Engineer: The target is a Desulfovibrio cation transporter, or possibly one domain of it: MKALHLLKYVRSFVDGRVRIRHPALHDASVAALAEARMKTIAGVASVECNPVSGSVLITYDSKIIPKDRLFAIGEAWAVYLDKVKTGKAADVPEF

The starting binder is a nanobody: EVQLVESGGGVVQPGGSLRLSCAASGFTISRYFLYWYRQAAGIERELIASILGDDFTIYVDSVKGRFTISRDNSENTMYLQMNSLRAEDTGLYYCAALIDQRYASNPDDDLVYWGQGTLVTVSS

Predicted complex (target, then binder):
Amino acid sequence: MKALHLLKYVRSFVDGRVRIRHPALHDASVAALAEARMKTIAGVASVECNPVSGSVLITYDSKIIPKDRLFAIGEAWAVYLDKVKTGKAADVPEF
Amino acid sequence: EVQLVESGGGVVQPGGSLRLSCAASGFTISRYFLYWYRQAAGIERELIASILGDDFTIYVDSVKGRFTISRDNSENTMYLQMNSLRAEDTGLYYCAALIDQRYASNPDDDLVYWGQGTLVTVSS
Repeated sequence: MKALHLLKYVRSFVDGRVRIRHPALHDASVAALAEARMKTIAGVASVECNPVSGSVLITYDSKIIPKDRLFAIGEAWAVYLDKVKTGKAADVPEF
Repeated sequence: EVQLVESGGGVVQPGGSLRLSCAASGFTISRYFLYWYRQAAGIERELIASILGDDFTIYVDSVKGRFTISRDNSENTMYLQMNSLRAEDTGLYYCAALIDQRYASNPDDDLVYWGQGTLVTVSS
């Protein structure tokens, strides 16, 4: 993992369950996009965004998605969310 | 008083090894995500290794396979084993601890503690 943008946004983590908080997730349309895209990833069981708190709770099956791949996907999303927060043009991550 | 104190830095030849320690006092490291950062001259401090919940470890590519982060909760201490050291590994090494939200009183708190740094010099 070349840049560890994601790790400063991780708020809780145990096997099968991770919670992220990011200021850009207060925007309901950003949260809905992230939720919709993360739900399509094999091994991700649920994605629950809360725009009030700017958080997302992800449950996953580590037998289907290795933690390294999950965190690589999350890193791409953290970079995207950082750009959205600053008003910069950003391409939605694809996986 | 809350403290993180790094030790174990020093001067070593390329290819050598060092083991850094980060001793915590005033809080229990088991409730925190743990990190090693380094800062070379003229460069921003960069995260290089972390321990998250369930002892899940993550490394940047430049140290992966050479460095090992670990912790001993009974000693309230985190470690960084550095092998196959290179000149580009020279810098100040800092430990940091970020509260796991499960233990935070206020979920918006970014309760983070920093050490003062320990110098690692890899000279040919």

Numbering sequentially along each chain, how does it sit?

Analyst: Its Leu47, Leu52, Phe56 and Ile58 cover a hydrophobic patch around target Leu4, Leu7, Phe13 and Phe71. In CDR1, Phe33 lies against the target strand from Val10 to Ser12. In CDR3, Asp108 and Asp110 form salt bridges with target Arg21 and Arg11. All structures and outcomes here are computed, not measured.

Engineer: If we make F56L, I58P and Q101R, do we lose affinity?

Analyst: Yes, predicted affinity falls sharply, and no reliable pose emerges. Binder Phe56 and Ile58 both covered target Phe71, while Gln101 lay against target Arg11. Lost packing or charge repulsion could be responsible.

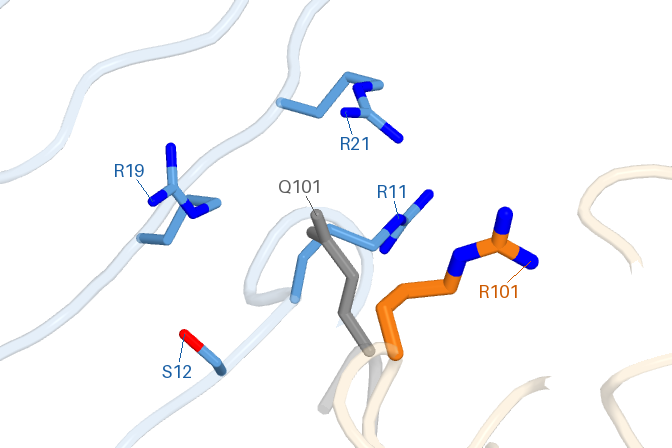
Q101R overlaid on the earlier pose near target Arg11, Arg19 and Arg21, with the old side chain gray, the new orange and target residues blue. Dashes in these pictures mark polar contacts in a single prediction; a bond that most other predictions lack is treated as absent in the text.

Engineer: After D100E, does the nanobody bind more or less avidly?

Analyst: Less avidly, the prediction suggests. Asp100 in CDR3 only grazed target Arg11 and Ser12. The longer glutamate may fit poorly, but its placement is uncertain.

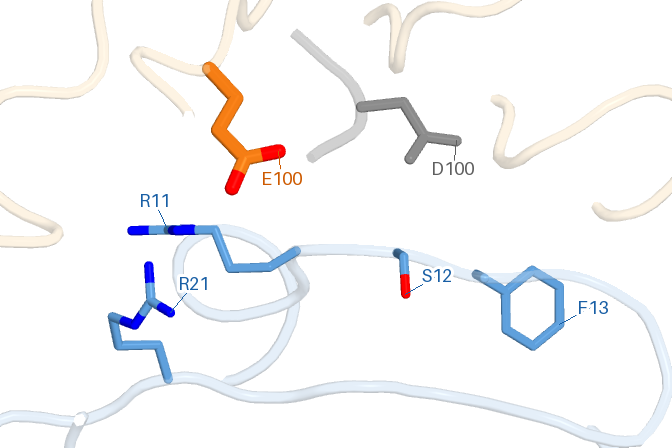
D100E overlaid on the earlier pose near target Arg11 and Ser12.

Engineer: Do F56D, L98S and P107D disrupt association?

Analyst: Yes, modelled association is disrupted, leaving the pose unsettled. Binder Leu98 brushed the target, and the Pro107 backbone bonded to target Arg21. Swapping the binder's Phe56 ring for a charge beside target Phe13 and Phe71 is one plausible cost.

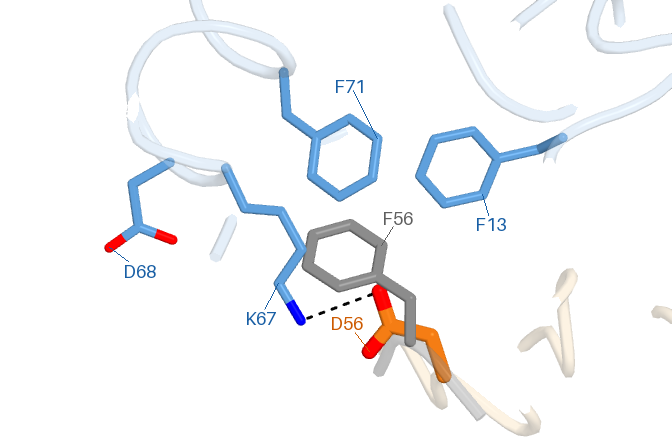
F56D with target Phe13, Lys67, Asp68 and Phe71.

Engineer: Do we lose affinity with L52G?

Analyst: Yes, computed affinity drops steeply, with no dependable pose. Leu52 in CDR2 rested against target Phe13 and Phe71. Glycine probably leaves a hydrophobic gap and loosens the loop.

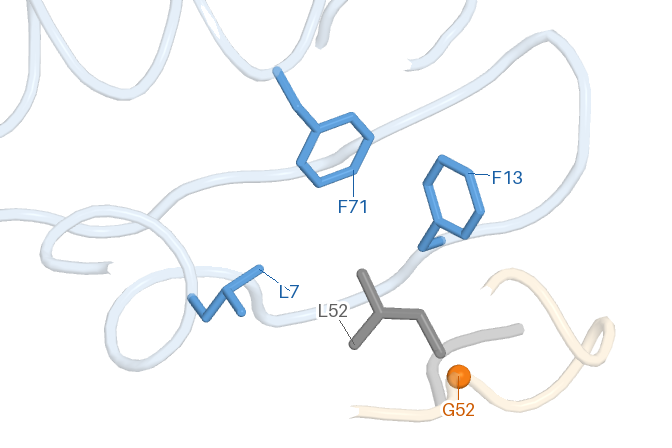
L52G overlaid on the earlier pose near target Leu7, Phe13 and Phe71.

Engineer: After F56E, D108Q and D110Y, is binding more or less avid?

Analyst: Less avid, as modelled, and the pose is uncertain. This design removes the ring against target Phe13 and Phe71 along with the acids paired with target Arg21 and Arg11. Either loss could matter.

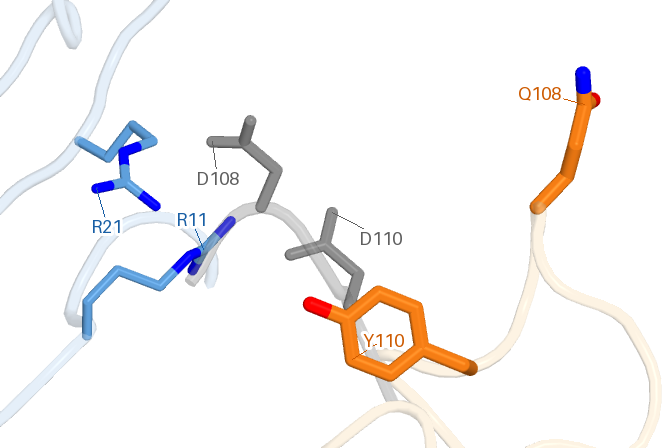
D110Y and D108Q overlaid on the earlier pose near target Arg11 and Arg21.

Engineer: Does L52W disrupt association?

Analyst: Yes, predicted association weakens, and no clear pose forms. Tryptophan may be too bulky for leucine's place beside target Phe13 and Phe71. Taken with glycine, this suggests that size matters here.

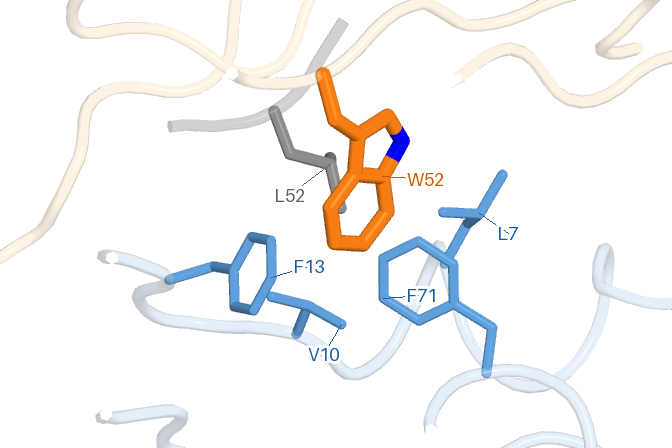
L52W with target Leu7, Val10, Phe13 and Phe71.

Engineer: If we make F33W, Y35A and G53V, do we lose affinity?

Analyst: Yes, expected affinity falls. Alanine cannot make binder Tyr35's hydrogen bond to the target Leu7 backbone, and the other replacements add bulk beside the target strand. Without a trustworthy pose, the cause stays open.

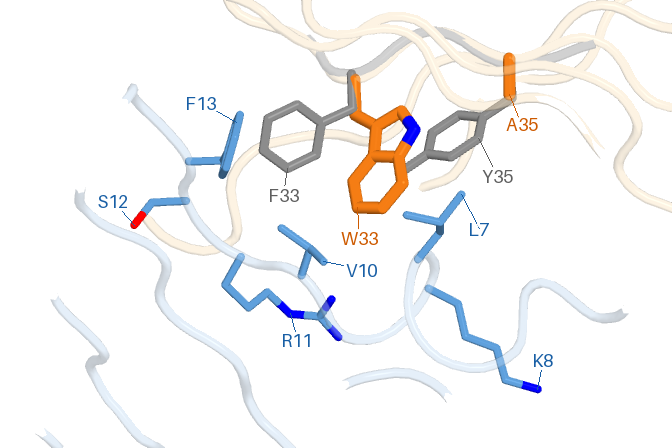
F33W and Y35A overlaid on the earlier pose near target Leu7, Val10 and Arg11.

Engineer: After Q101E, does it bind more or less avidly?

Analyst: More avidly, by prediction, so this becomes the baseline. Glutamate keeps glutamine's backbone hydrogen bond and packing with target Arg11 and adds a salt bridge to target Arg21. An acid in CDR3 seems to suit this arginine-rich surface.

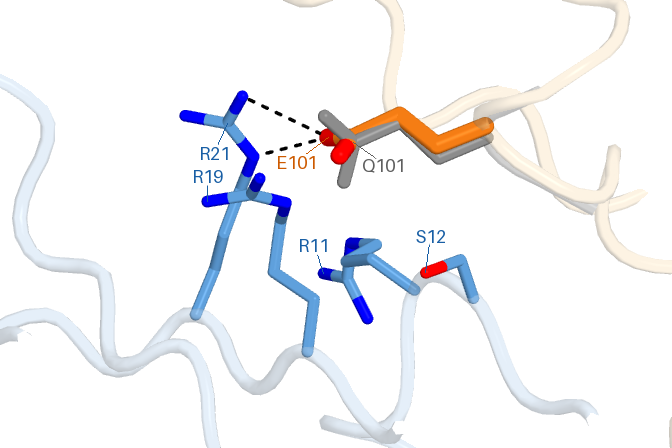
Q101E with target Arg11, Arg19 and Arg21.

Engineer: Does I58P alone disrupt association?

Analyst: No, modelled association is promoted, and proline joins the baseline. Isoleucine in CDR2 touched target Leu4, Leu7 and Phe71, whereas proline keeps only Leu7. Binder Leu52 shifts from target Phe13 to Leu7, and binder Asp54 releases target Val14 and Asp15. These contacts do not explain the gain.

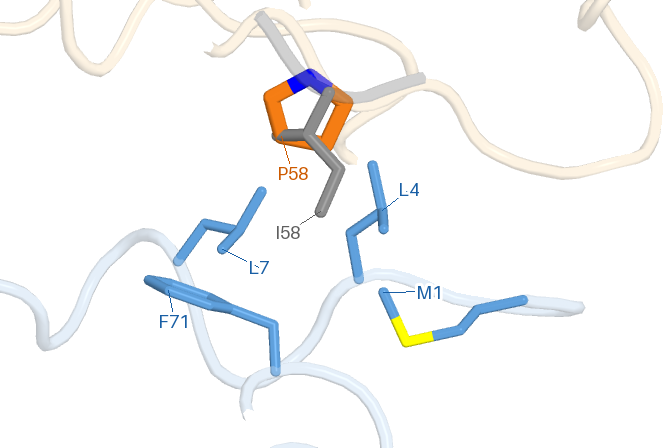
I58P with target Leu4, Leu7 and Phe71.

Engineer: Do Y35N, L52R and D110N cost us affinity?

Analyst: Yes, a large loss is predicted, without a settled pose. Binder Tyr35 and Leu52 both met target Leu7, and binder Asp110 paired with target Arg11. Putting charge into the hydrophobic patch while removing a salt bridge probably contributes.

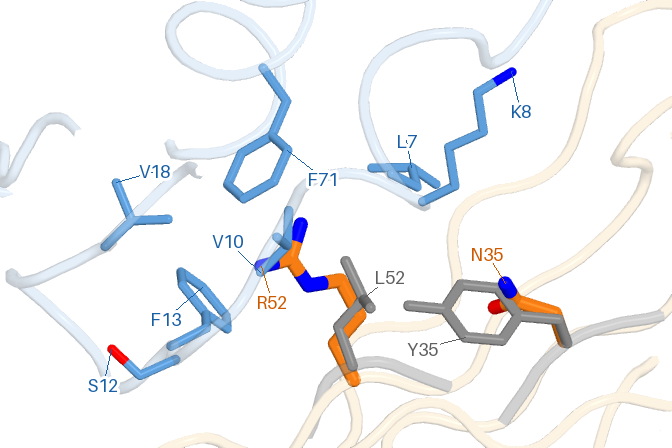
L52R and Y35N overlaid on the earlier pose near target Leu7, Phe13 and Phe71.

Engineer: After R31D, P58I and E101H, is binding more or less avid?

Analyst: Far less avid, as computed. Histidine keeps the backbone bond to target Arg11 but loses the baseline glutamate's bridges to target Arg19 and Arg21, a likely cost. Restoring binder Ile58 also undoes an earlier gain, while binder position 31 has no lasting contact either way.

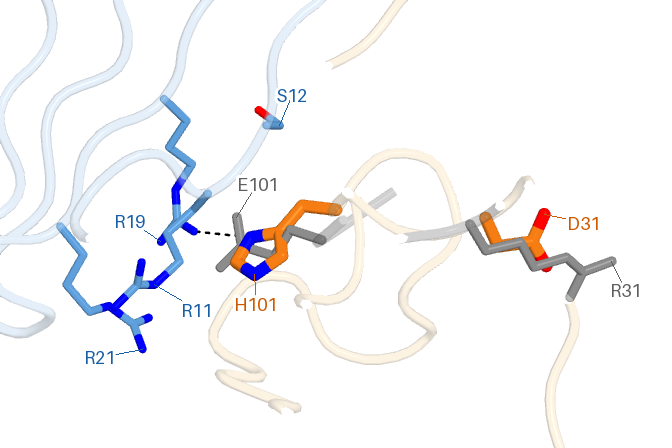
E101H and R31D with target Arg11, Arg19 and Arg21.

Engineer: Does R102Y disrupt association?

Analyst: Yes, association is predicted to suffer. Arg102 in CDR3 leaned on target Val14, whereas tyrosine only skims target Ser12. Binder Leu52 also leaves target Leu7, so looser packing may be the reason.

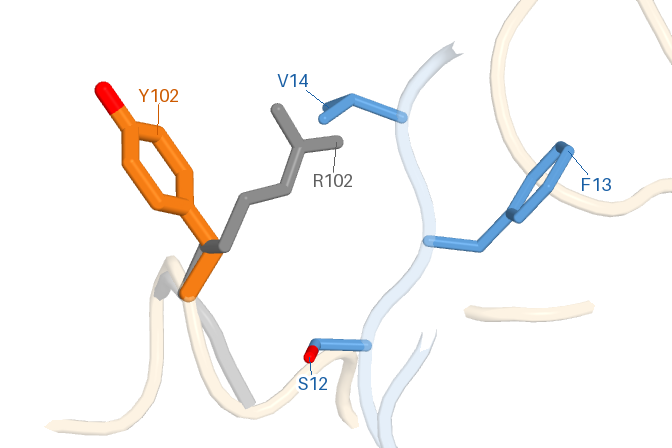
R102Y with target Ser12, Phe13 and Val14.

Engineer: If we make E101V, R102L and D110S, do we lose affinity?

Analyst: Yes, computed affinity falls greatly, and the pose is unresolved. The design removes acids that paired with target Arg11, Arg19 and Arg21, and changes the side chain against target Val14. Lost charge pairing is a likely cause.

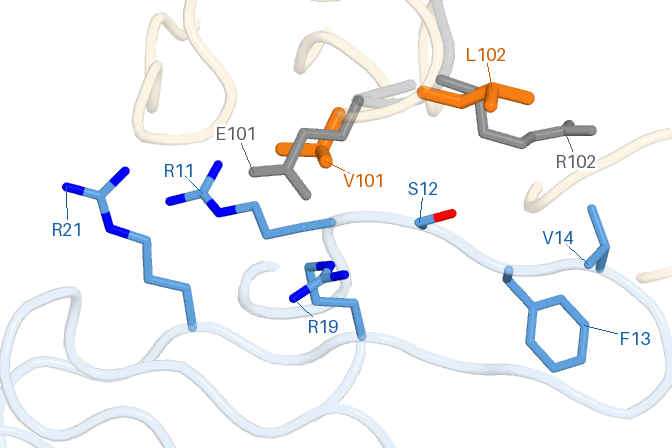
E101V and R102L with target Arg11, Val14, Arg19 and Arg21.

Engineer: After Y35R, L98R and R102Y, does it bind more or less avidly?

Analyst: More avidly, the prediction says, and all three enter the baseline. Binder Arg35 keeps the bond to the target Leu7 backbone, Tyr102 now lies against target Val14 and Arg17, and binder Gly53 gains a backbone bond with target Phe13. However, binder Arg98 puts positive charge near target Arg11, and binder Glu101 loses target Arg21. No single replacement can take the credit, and R102Y alone was unfavorable.

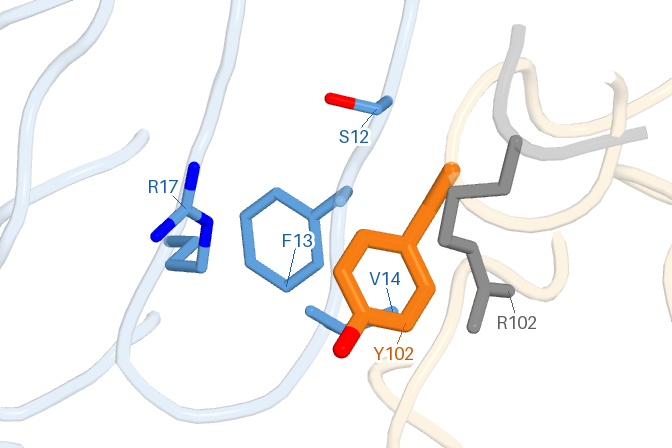
R102Y with target Phe13, Val14 and Arg17.

Engineer: Do D54R, N106D and D110F disrupt association?

Analyst: Yes, modelled association weakens. Replacing Asp54 in CDR2 removes a like-charge approach to target Asp15, but also a salt bridge to target Lys67, which binder Asp55 takes over. The binder's Gly53 backbone bond disappears, and its positions 106 and 110 hold no stable contact before or after. The cause is unclear.

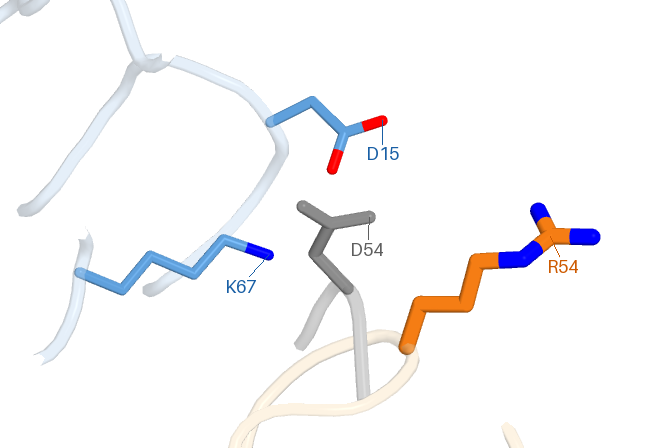
D54R with target Asp15 and Lys67.

Engineer: Do we lose affinity with R98I, D100N and V112T?

Analyst: No, predicted affinity is roughly kept, and the baseline stays. Binder Ile98 removes the like charge near target Arg11, Asn100 still bonds to the target Phe13 backbone, and binder position 112 remains unengaged. Losses elsewhere, including the bridge to target Lys67, may offset any relief.

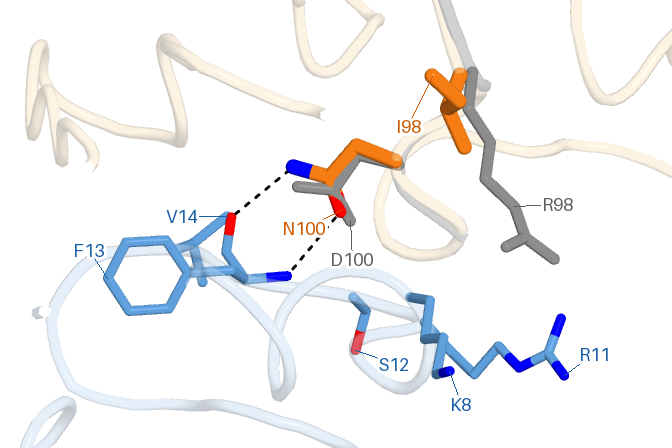
D100N and R98I with target Arg11, Ser12 and Phe13.

Engineer: After G53H, D100H and D109N, is binding more or less avid?

Analyst: Less avid, as modelled. Binder His100 preserves aspartate's contacts, but His53 trades a backbone bond with target Phe13 for packing. Binder Asn109 loses the hydrogen bond to target Arg11 and the bridge to target Arg21. Those polar losses may account for the decline.

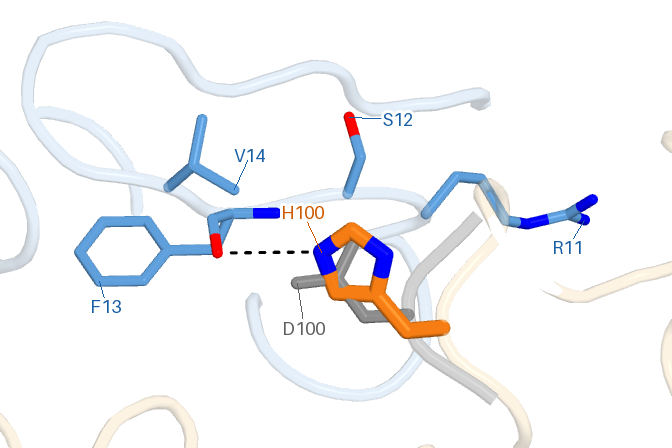
D100H with target Ser12 and Phe13.

Engineer: Do D54R, A104D and D108G disrupt association?

Analyst: No, computed association is promoted, making this the baseline. None of the new residues touches the target steadily. Binder position 54 leaves target Asp15 and Lys67, while binder Tyr59 gains a backbone bond with target Met1. Other contacts are lost, and D54R also appeared in a poorer design, so the gain has no clear source.

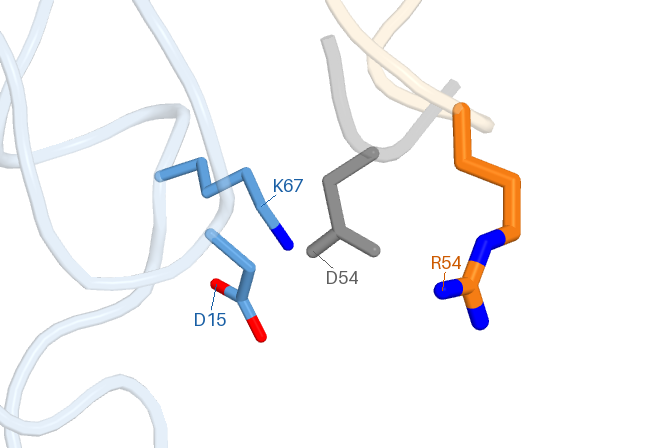
D54R with target Asp15 and Lys67.

Engineer: If we make E101D, do we lose affinity?

Analyst: Yes, predicted affinity falls sharply. Aspartate keeps the backbone bond with target Arg11 but loses the packing there and the bridges to target Arg11 and Arg19. Binder Asp104 picks up a bridge to target Arg11 without rescuing the design. The shorter acid apparently lacks the reach.

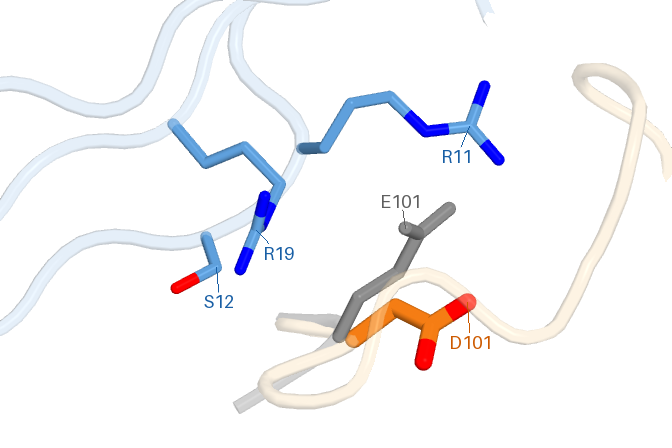
E101D with target Arg11, Ser12 and Arg19.

Engineer: Which design comes out best overall?

Analyst: The one carrying Y35R, D54R, I58P, L98R, Q101E, R102Y, A104D and D108G. It has a confidently modelled interface and is predicted to bind far better than the start: EVQLVESGGGVVQPGGSLRLSCAASGFTISRYFLRWYRQAAGIERELIASILGRDFTPYVDSVKGRFTISRDNSENTMYLQMNSLRAEDTGLYYCAARIDEYYDSNPGDDLVYWGQGTLVTVSS

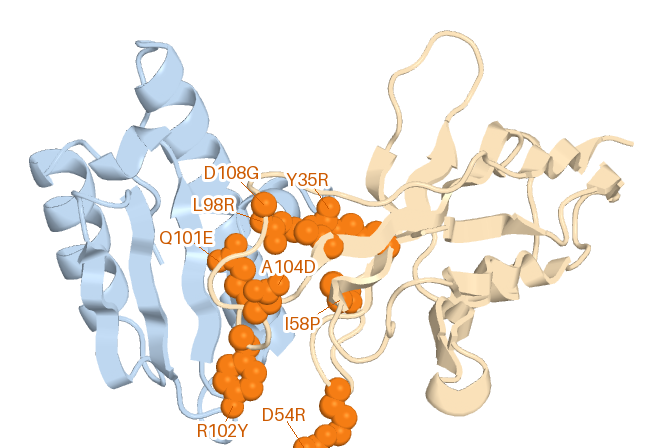
The final complex, with the target pale blue, the binder pale orange and side chains that differ from the start as orange spheres.

Engineer: What does this target want from a binder?

Analyst: The predictions favor hydrophobic cover over target Leu4, Leu7, Phe13 and Phe71, supplied by binder Phe33, Leu47, Leu52 and Phe56. They also favor acids facing target Arg11, Arg19 and Arg21, most clearly binder Glu101, supported by Asp109 and Asp110. The binder's Arg35, Tyr59, Asp61, Asp100 and Glu101 add hydrogen bonds to the target backbone, and proline is preferred to isoleucine at its position 58.

On the binder, the predictions argue against glycine or tryptophan at 52, a longer acid at 100 and a shorter one at 101. Replacing Phe56 or removing the acids that face the target's arginines also looks unfavorable, though that evidence comes largely from combined replacements.